Our starting design was a nanobody with no settled place on its target, a PilZ domain-containing protein from Sphingomonadaceae: the modelling could not dock it with confidence. The structures and binding effects that follow all came from computation, and none was measured. Residues are numbered sequentially along each chain, without an antibody numbering scheme.

The target sequence was: MTDQGGSQITGAPQRRNAPRHKLFEPVTLHLSGIETRAHFLDLSSSGALVHSDAPPPPGAYVGVHAPSLETSGRVRWVNGKRFGIQFSQLLTVEVINKLIRPR

The nanobody began as: QVQLVESGGALVQPGGSLRLSCAASGFSVSSALLRWYRQAPGKEREWVAGMLPDPTVISYEDSVKGRFTISRDDARNTVYLQMNSLKPEDTAVYYCNVYLRRSYWGQGTQVTVSS

The predicted pose of the binder on its target:
């Protein structure tokens, strides 16, 4: 499973992708009144790679909760216990920094 | 009452190996999200490796993948980080971290890779 980010155009630094941050952070998913424990494995402003023992189906709209994060996203693909989500709104740099800093 | 004590940090030459240990008390390592972090001088602490209570779910930061291995010994209640093919950029204080509703941290162990 690979990052689906953009591409380099002319030898210049990458300009179209938000940076991806590797991490290992617990989150809670909410779907149809059911909570599921999950973990972010990587993260950008637009999405995340997520692991769960009970992945939601592709296309599902899930709430995403962590101590520093209250948002939602669409499940874009599922492969085994890993899945990609696209956030409904871009995460701000401030939110990303709170998620990637150890506490 | 959760306590984490790291050990095994040392000075080694490039290409060398070290195994870090994190002795845990106050909880079972098999019940927690286990992580290793490191902090190089002048840099922010960064995640290195992690393992879920299901020990088949393991992940590594890209620069250490294939060189470092996280593991645990449930009977000794200890988490390990086997570090092979060490490079100067691996020089850092390494921290054991456990998540049980909140994070708990050890005091760290210094790894220095220098010729």
């Amino acid at each position: 499973m690979t990052d689906q980010g953009g591409s380099q155009i002319t030898g210049a630094p990458q300009r179209r992708n938000a940076p991806r941050h590797k991490l290992f952070e617990p989150v809670t998913l909410h779907l149809s009144g059911i909570e599921t424990r999950a973990h972010f494995l990587d993260l950008s402003s637009s999405g995340a790679l997520v692991h769960s023992d009970a992945p939601p189906p592709p296309g599902a709209y899930v709430g995403v909760h962590a101590p520093s994060l209250e948002t939602s996203g669409r499940v874009r693909w599922v492969n085994g216990k890993r899945f990609g989500i696209q956030f409904s709104q871009l995460l701000t740099v401030e939110v990303i920094n709170k998620l990637i800093r150890p506490r | 009452q959760v306590q984490l004590v790291e050990s095994g940090g040392a000075l080694v030459q490039p290409g060398g190996s070290l195994r870090l240990s994190c002795a845990a008390s106050g909880f079972s390592v098999s019940s927690a999200l286990l992580r290793w972090y490191r902090q190089a001088p002048g840099k922010e602490r960064e995640w290195v490796a992690g393992m879920l209570p299901d020990p088949t779910v393991i992940s590594y930061e890209d620069s250490v993948k294939g060189r470092f291995t996280i593991s645990r010994d449930d009977a000794r209640n200890t988490v390990y980080l086997q570090m092979n093919s060490l490079k100067p950029e691996d020089t850092a204080v390494y921290y054991c971290n456990v998540y049980l509703r909140r994070s708990y941290w050890g005091q760290g162990t210094q790894v220095t890779v220098s010729s």

Each design was built on the best one so far, the incumbent, and compared with it. With R35N in place in CDR1, the target was predicted to be engaged worse than by the starting design. Asparagine removed a long, positively charged side chain, but neither version had a reliable pose, so no contact explained the drop.

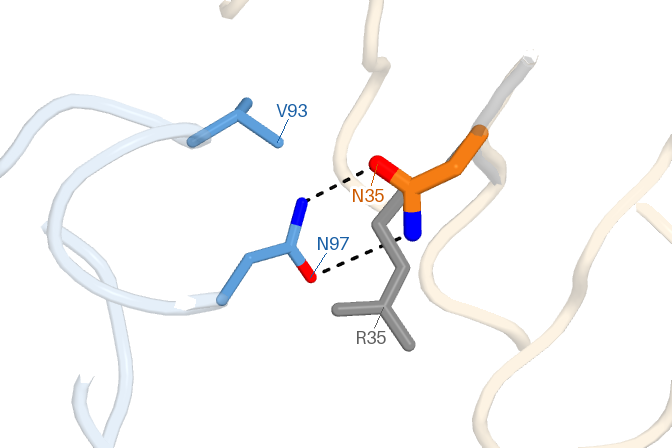
R35N near target Val93 and Asn97, with the old binder laid onto the new pose, the old side chain gray, the new one orange and target residues blue. In every panel, a dashed line is a polar contact in that particular model; the text counts only contacts that most of the models share.

In terms of predicted binding, R35S was a step backward. Serine was shorter still and also uncharged, and the placement stayed uncertain.

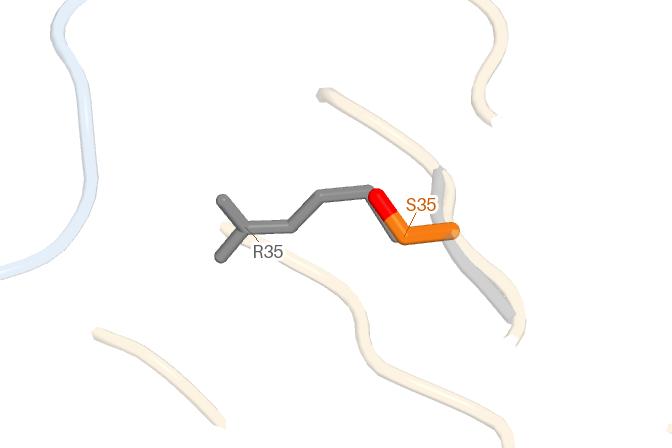
R35S, with the old binder laid onto the new pose and no target residue close enough to draw.

For this binder, S103D in CDR3 was expected to hinder binding. It added a negative charge to the loop, but there was no dependable interface to show why that mattered.

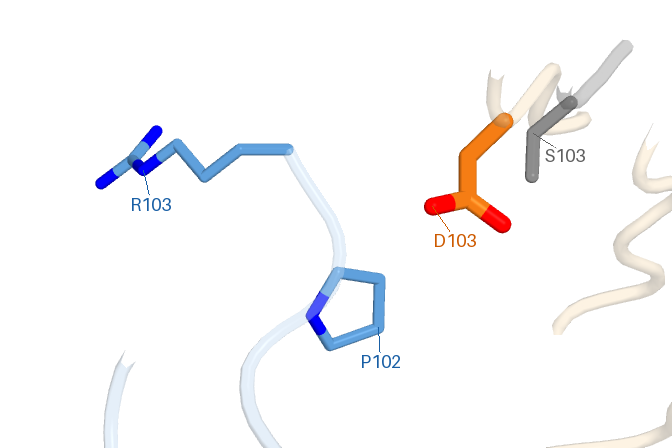
S103D with target Pro102 and Arg103.

L33A in CDR1, together with S103D, was likely a setback. Trimming the leucine to a methyl group did not settle the pose, at least in the company of that aspartate.

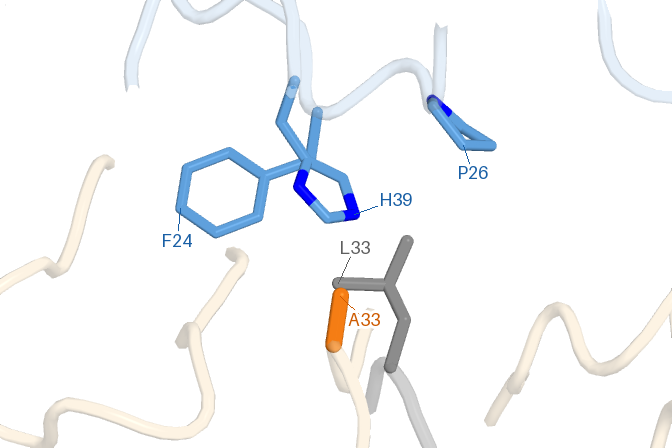
L33A with target Phe24, Pro26 and His39.

Versus the incumbent, the V57N variant was predicted to be the weaker binder. A polar amide replaced a small hydrophobic group in CDR2, again with no trustworthy contacts to interpret.

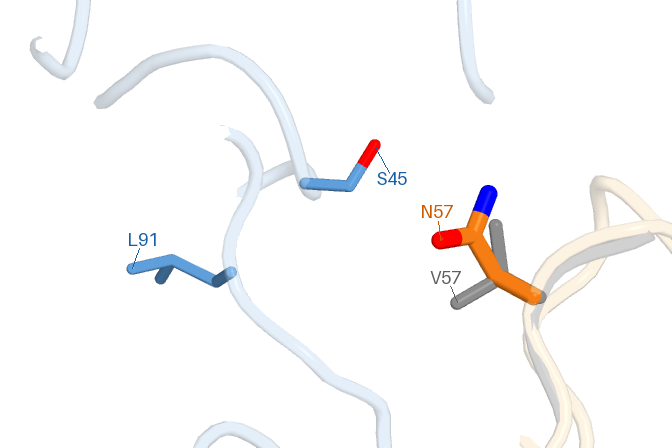
V57N near target Ser45 and Leu91, with the old binder laid onto the new pose.

According to the structural model, L33S increased binding to the target. A confident pose appeared, in which the binder's Ser33 lay against His39, on a target strand, and hydrogen-bonded to it. Leucine's side chain cannot make that bond, and neither can alanine's, so a small residue with a hydroxyl plausibly suited this spot. L33S was carried forward.

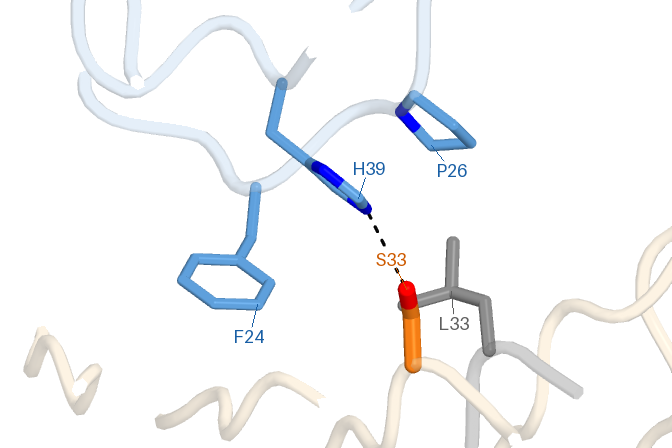
L33S with target Phe24, Pro26 and His39.

With S33Y in place, the target was predicted to be engaged far worse than by the new incumbent. The serine had bonded to target His39, whereas the tyrosine variant could not be placed reliably. Tyrosine also has a hydroxyl, but at the end of a large ring, which presumably did not fit.

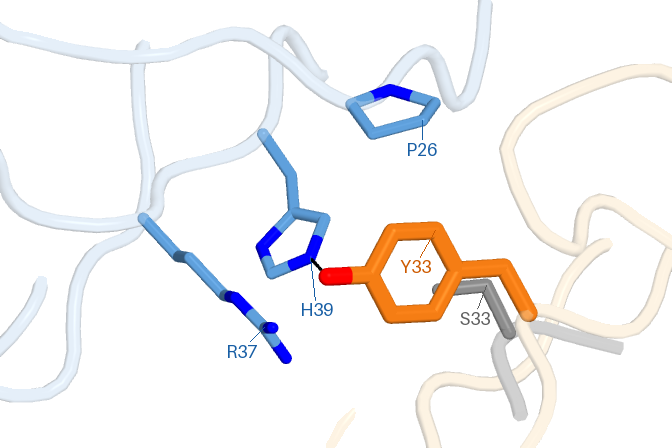
S33Y with target Pro26, Arg37 and His39.

In terms of predicted binding, L34Q in CDR1 with L52W in CDR2 was a long step backward. The binder's Leu34 had only grazed target Phe24, while Leu52 had rested against Phe24, His39 and His51. The pose became uncertain. Tryptophan may have crowded that patch, or glutamine may have disturbed the nanobody's own packing; the pair could not tell us which.

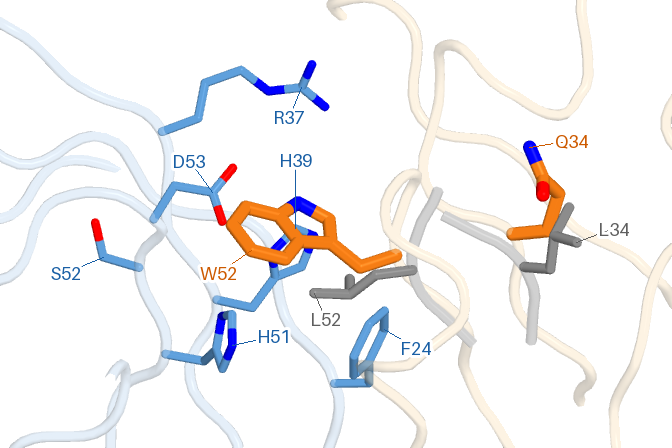
L52W and L34Q with target Phe24, Arg37, His39, His51, Ser52 and Asp53.

For this binder, R35G was expected to hinder binding severely. In the incumbent, Arg35 lay along target Phe24, hydrogen-bonded to its backbone and formed a salt bridge with Glu25. Glycine has no side chain for any of that, which probably explains why the model lost confidence in the pose.

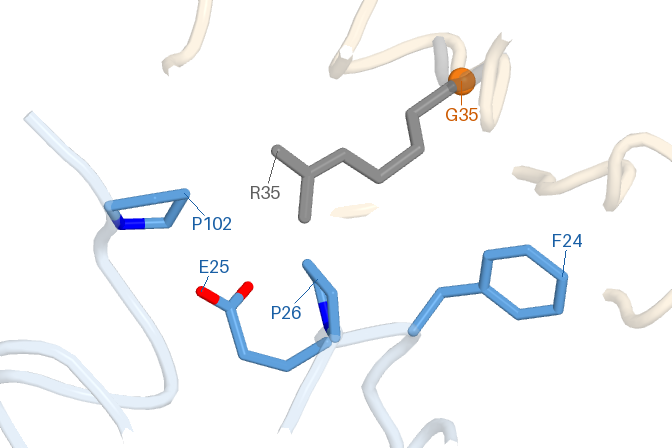
R35G with target Phe24, Glu25, Pro26 and Pro102, the variant laid onto the earlier design's pose.

R35A with S103T was likely a setback. Alanine could supply neither the reach nor the charge that Arg35 had offered target Phe24 and Glu25, and no clear pose remained. The binder's Ser103 had made no steady contact, so the arginine's loss was the more natural suspect, though this design did not isolate it.

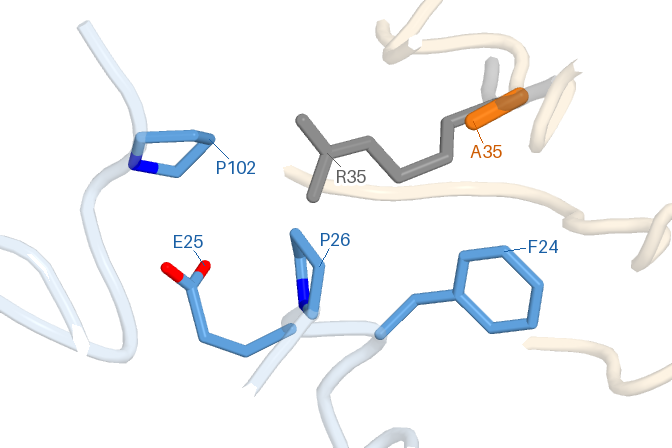
R35A with target Phe24, Glu25, Pro26 and Pro102.

Versus the incumbent, the D54R variant was predicted to be much the weaker binder. Asp54, in CDR2, had only brushed target Lys81, yet with arginine the placement became unreliable. A positive charge beside that lysine may have been repelled, but so light a contact was a thin explanation for so large a loss.

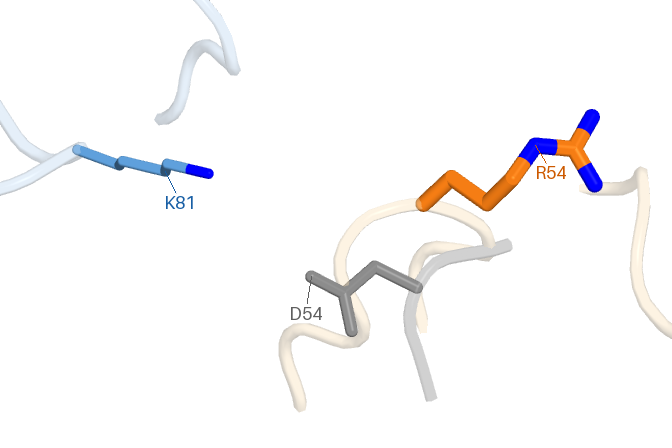
D54R with target Lys81.

According to the structural model, D54S combined with Y99F in CDR3 sharply decreased binding. The binder lost the negative charge near target Lys81 and the hydroxyl of Tyr99, a residue that had leaned on target Pro26. Phenylalanine kept the ring, yet the pose was no longer secure, and either substitution could have been responsible.

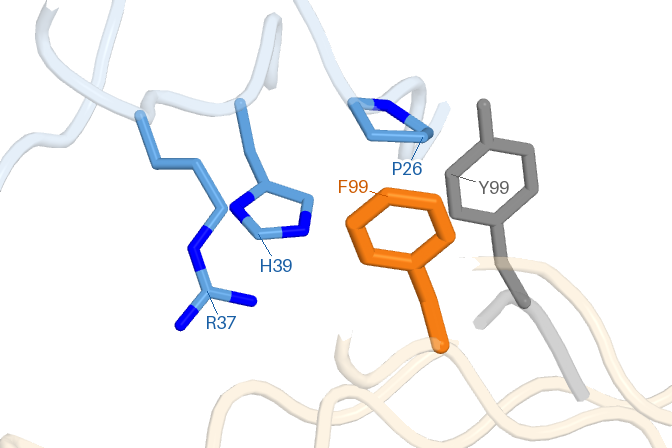
Y99F with target Pro26, Arg37 and His39.

With V57R in place, the target was predicted to be engaged far worse than by the incumbent. Val57 had nestled against target His51, while arginine left no dependable pose. A long, charged side chain probably suited this contact poorly, particularly with target Arg82 nearby. The earlier result with asparagine was also consistent with a preference for a compact hydrophobic group.

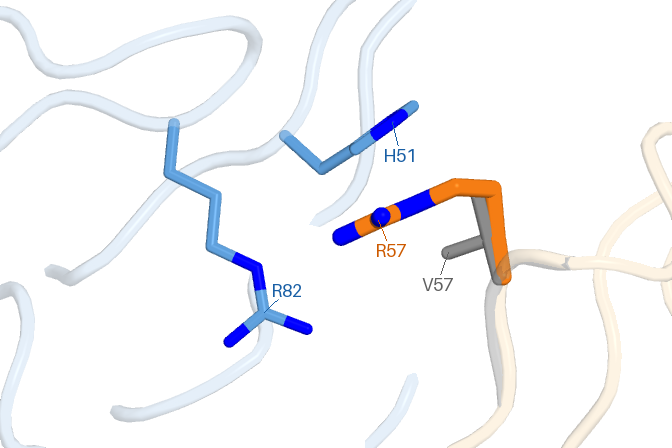
V57R with target His51 and Arg82, the variant laid onto the earlier design's pose.

In terms of predicted binding, L52S was a large improvement over the incumbent. Where leucine had touched target Phe24, His39 and His51, serine touched only Phe24. The gains came elsewhere: the binder's Val57 now reached Phe24, Tyr99 met Pro67, and framework Trp105 hydrogen-bonded to the backbone of target Arg103. The leucine may have been propping the surfaces apart, so that shrinking it let other residues close in. L52S joined L33S in the incumbent.

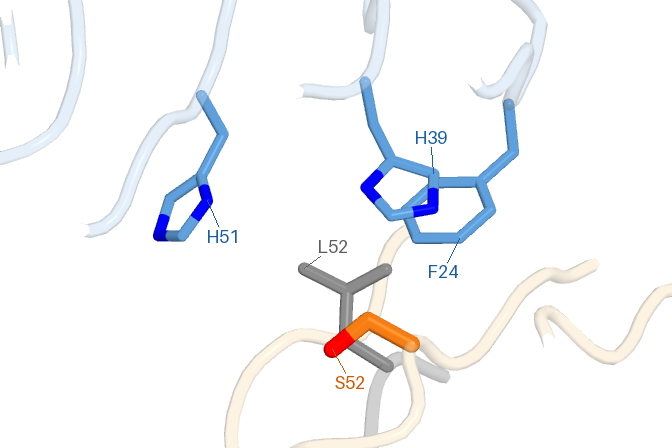
L52S with target Phe24, His39 and His51.

For this binder, S33E with S52T was expected to hinder binding badly. Ser33 had hydrogen-bonded to target His39 and Ser52 had sat against Phe24, and with both replaced the model could not settle on a pose. Glutamate added length and charge, and threonine added a branch. Either might have overfilled a close fit.

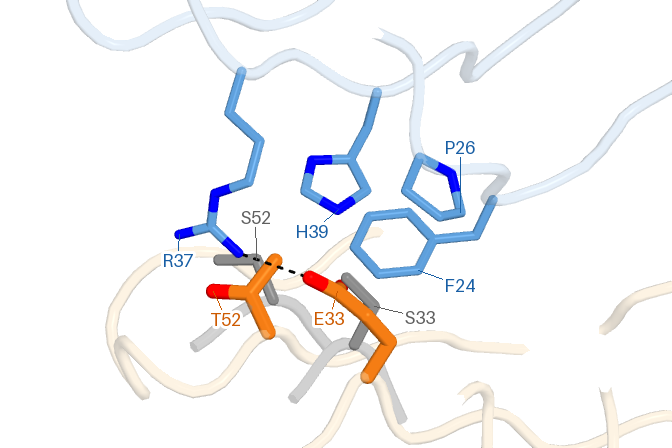
S33E and S52T with target Phe24, Pro26, Arg37 and His39.

D54E was likely a wash. In this incumbent, the binder's Asp54 sat close to the like charge of target Asp53. The glutamate variant instead made a backbone hydrogen bond to target Arg37, but lost the bond from binder Trp105 to target Arg103. Those effects may have cancelled, and the incumbent stayed.

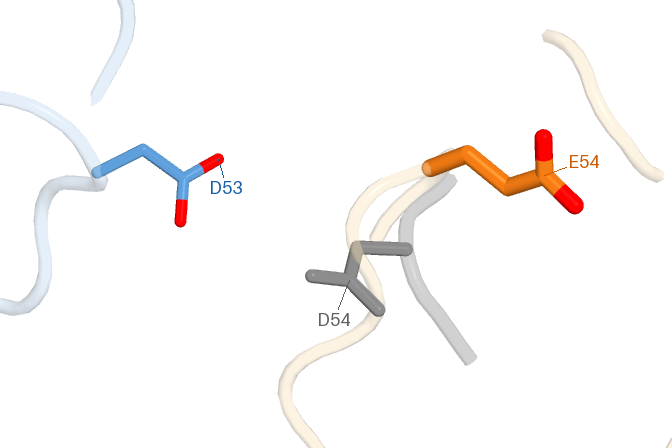
D54E with target Asp53.

Versus the incumbent, the variant with both D54E and T56S was predicted to be the stronger binder. The close approach to target Asp53 was gone, but Glu54 made no steady target contact, and neither did threonine or serine at CDR2 position 56. Since D54E alone had been neutral, T56S appeared to make the difference, at least alongside the glutamate. The contacts at these positions did not explain why, though a subtle change in loop shape was possible. Both substitutions were kept.

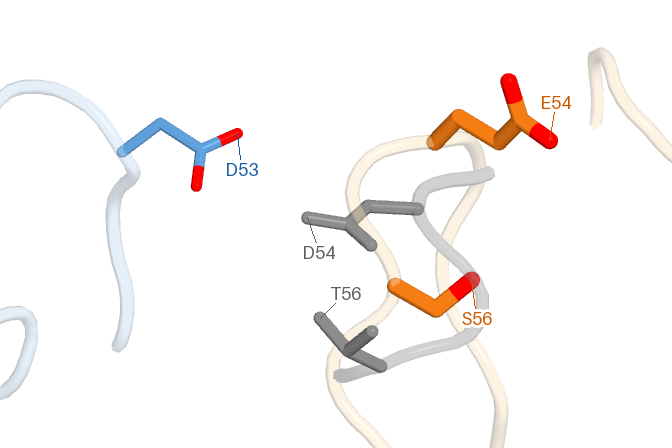
D54E and T56S with target Asp53.

That design was the best overall. It carried L33S, L52S, D54E and T56S, had a confident modelled interface, and was predicted to bind far better than the starting nanobody.

Its sequence was: QVQLVESGGALVQPGGSLRLSCAASGFSVSSASLRWYRQAPGKEREWVAGMSPEPSVISYEDSVKGRFTISRDDARNTVYLQMNSLKPEDTAVYYCNVYLRRSYWGQGTQVTVSS

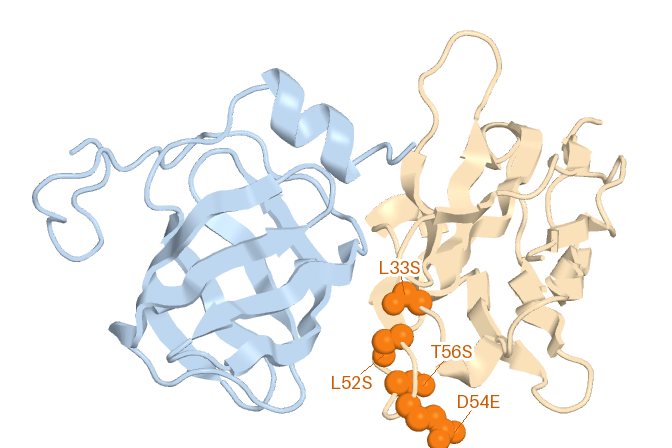
The whole final complex, with the target pale blue, the binder pale orange and the side chains that differ from the start as orange spheres.

So what did this target want? The predictions favored a binder gathered around target Phe24, which met the nanobody's Arg35, Trp47, Val57 and Ser59. They favored a long, positive side chain at binder position 35 to pair with Glu25, a small hydroxyl at 33 for His39, and a compact hydrophobic residue at 57 against Phe24 and His51. Position 52 did best with little bulk, while Tyr99 laid its ring against target Pro26 and Pro67.

The framework carried much of the remaining modelled interface, although those positions were never varied. Binder Trp47 also covered target Lys22 and Leu23, while the backbone of Tyr60 and the charge of Asp62 held Lys22. At the target's C-terminal end, binder Glu44 formed a salt bridge with Arg101, Tyr37 touched Pro102, and Trp105 lay against Pro102 and Arg103, bonding to the latter's backbone.

The predictions argued against shortening Arg35, putting bulk at 33 or 52, or placing arginine at 54 or 57. Away from the direct contacts, they favored glutamate at 54 together with serine at 56. Above all, they favored small serines facing the target's Phe24 and His39, apparently leaving room for the larger side chains around them to reach their partners.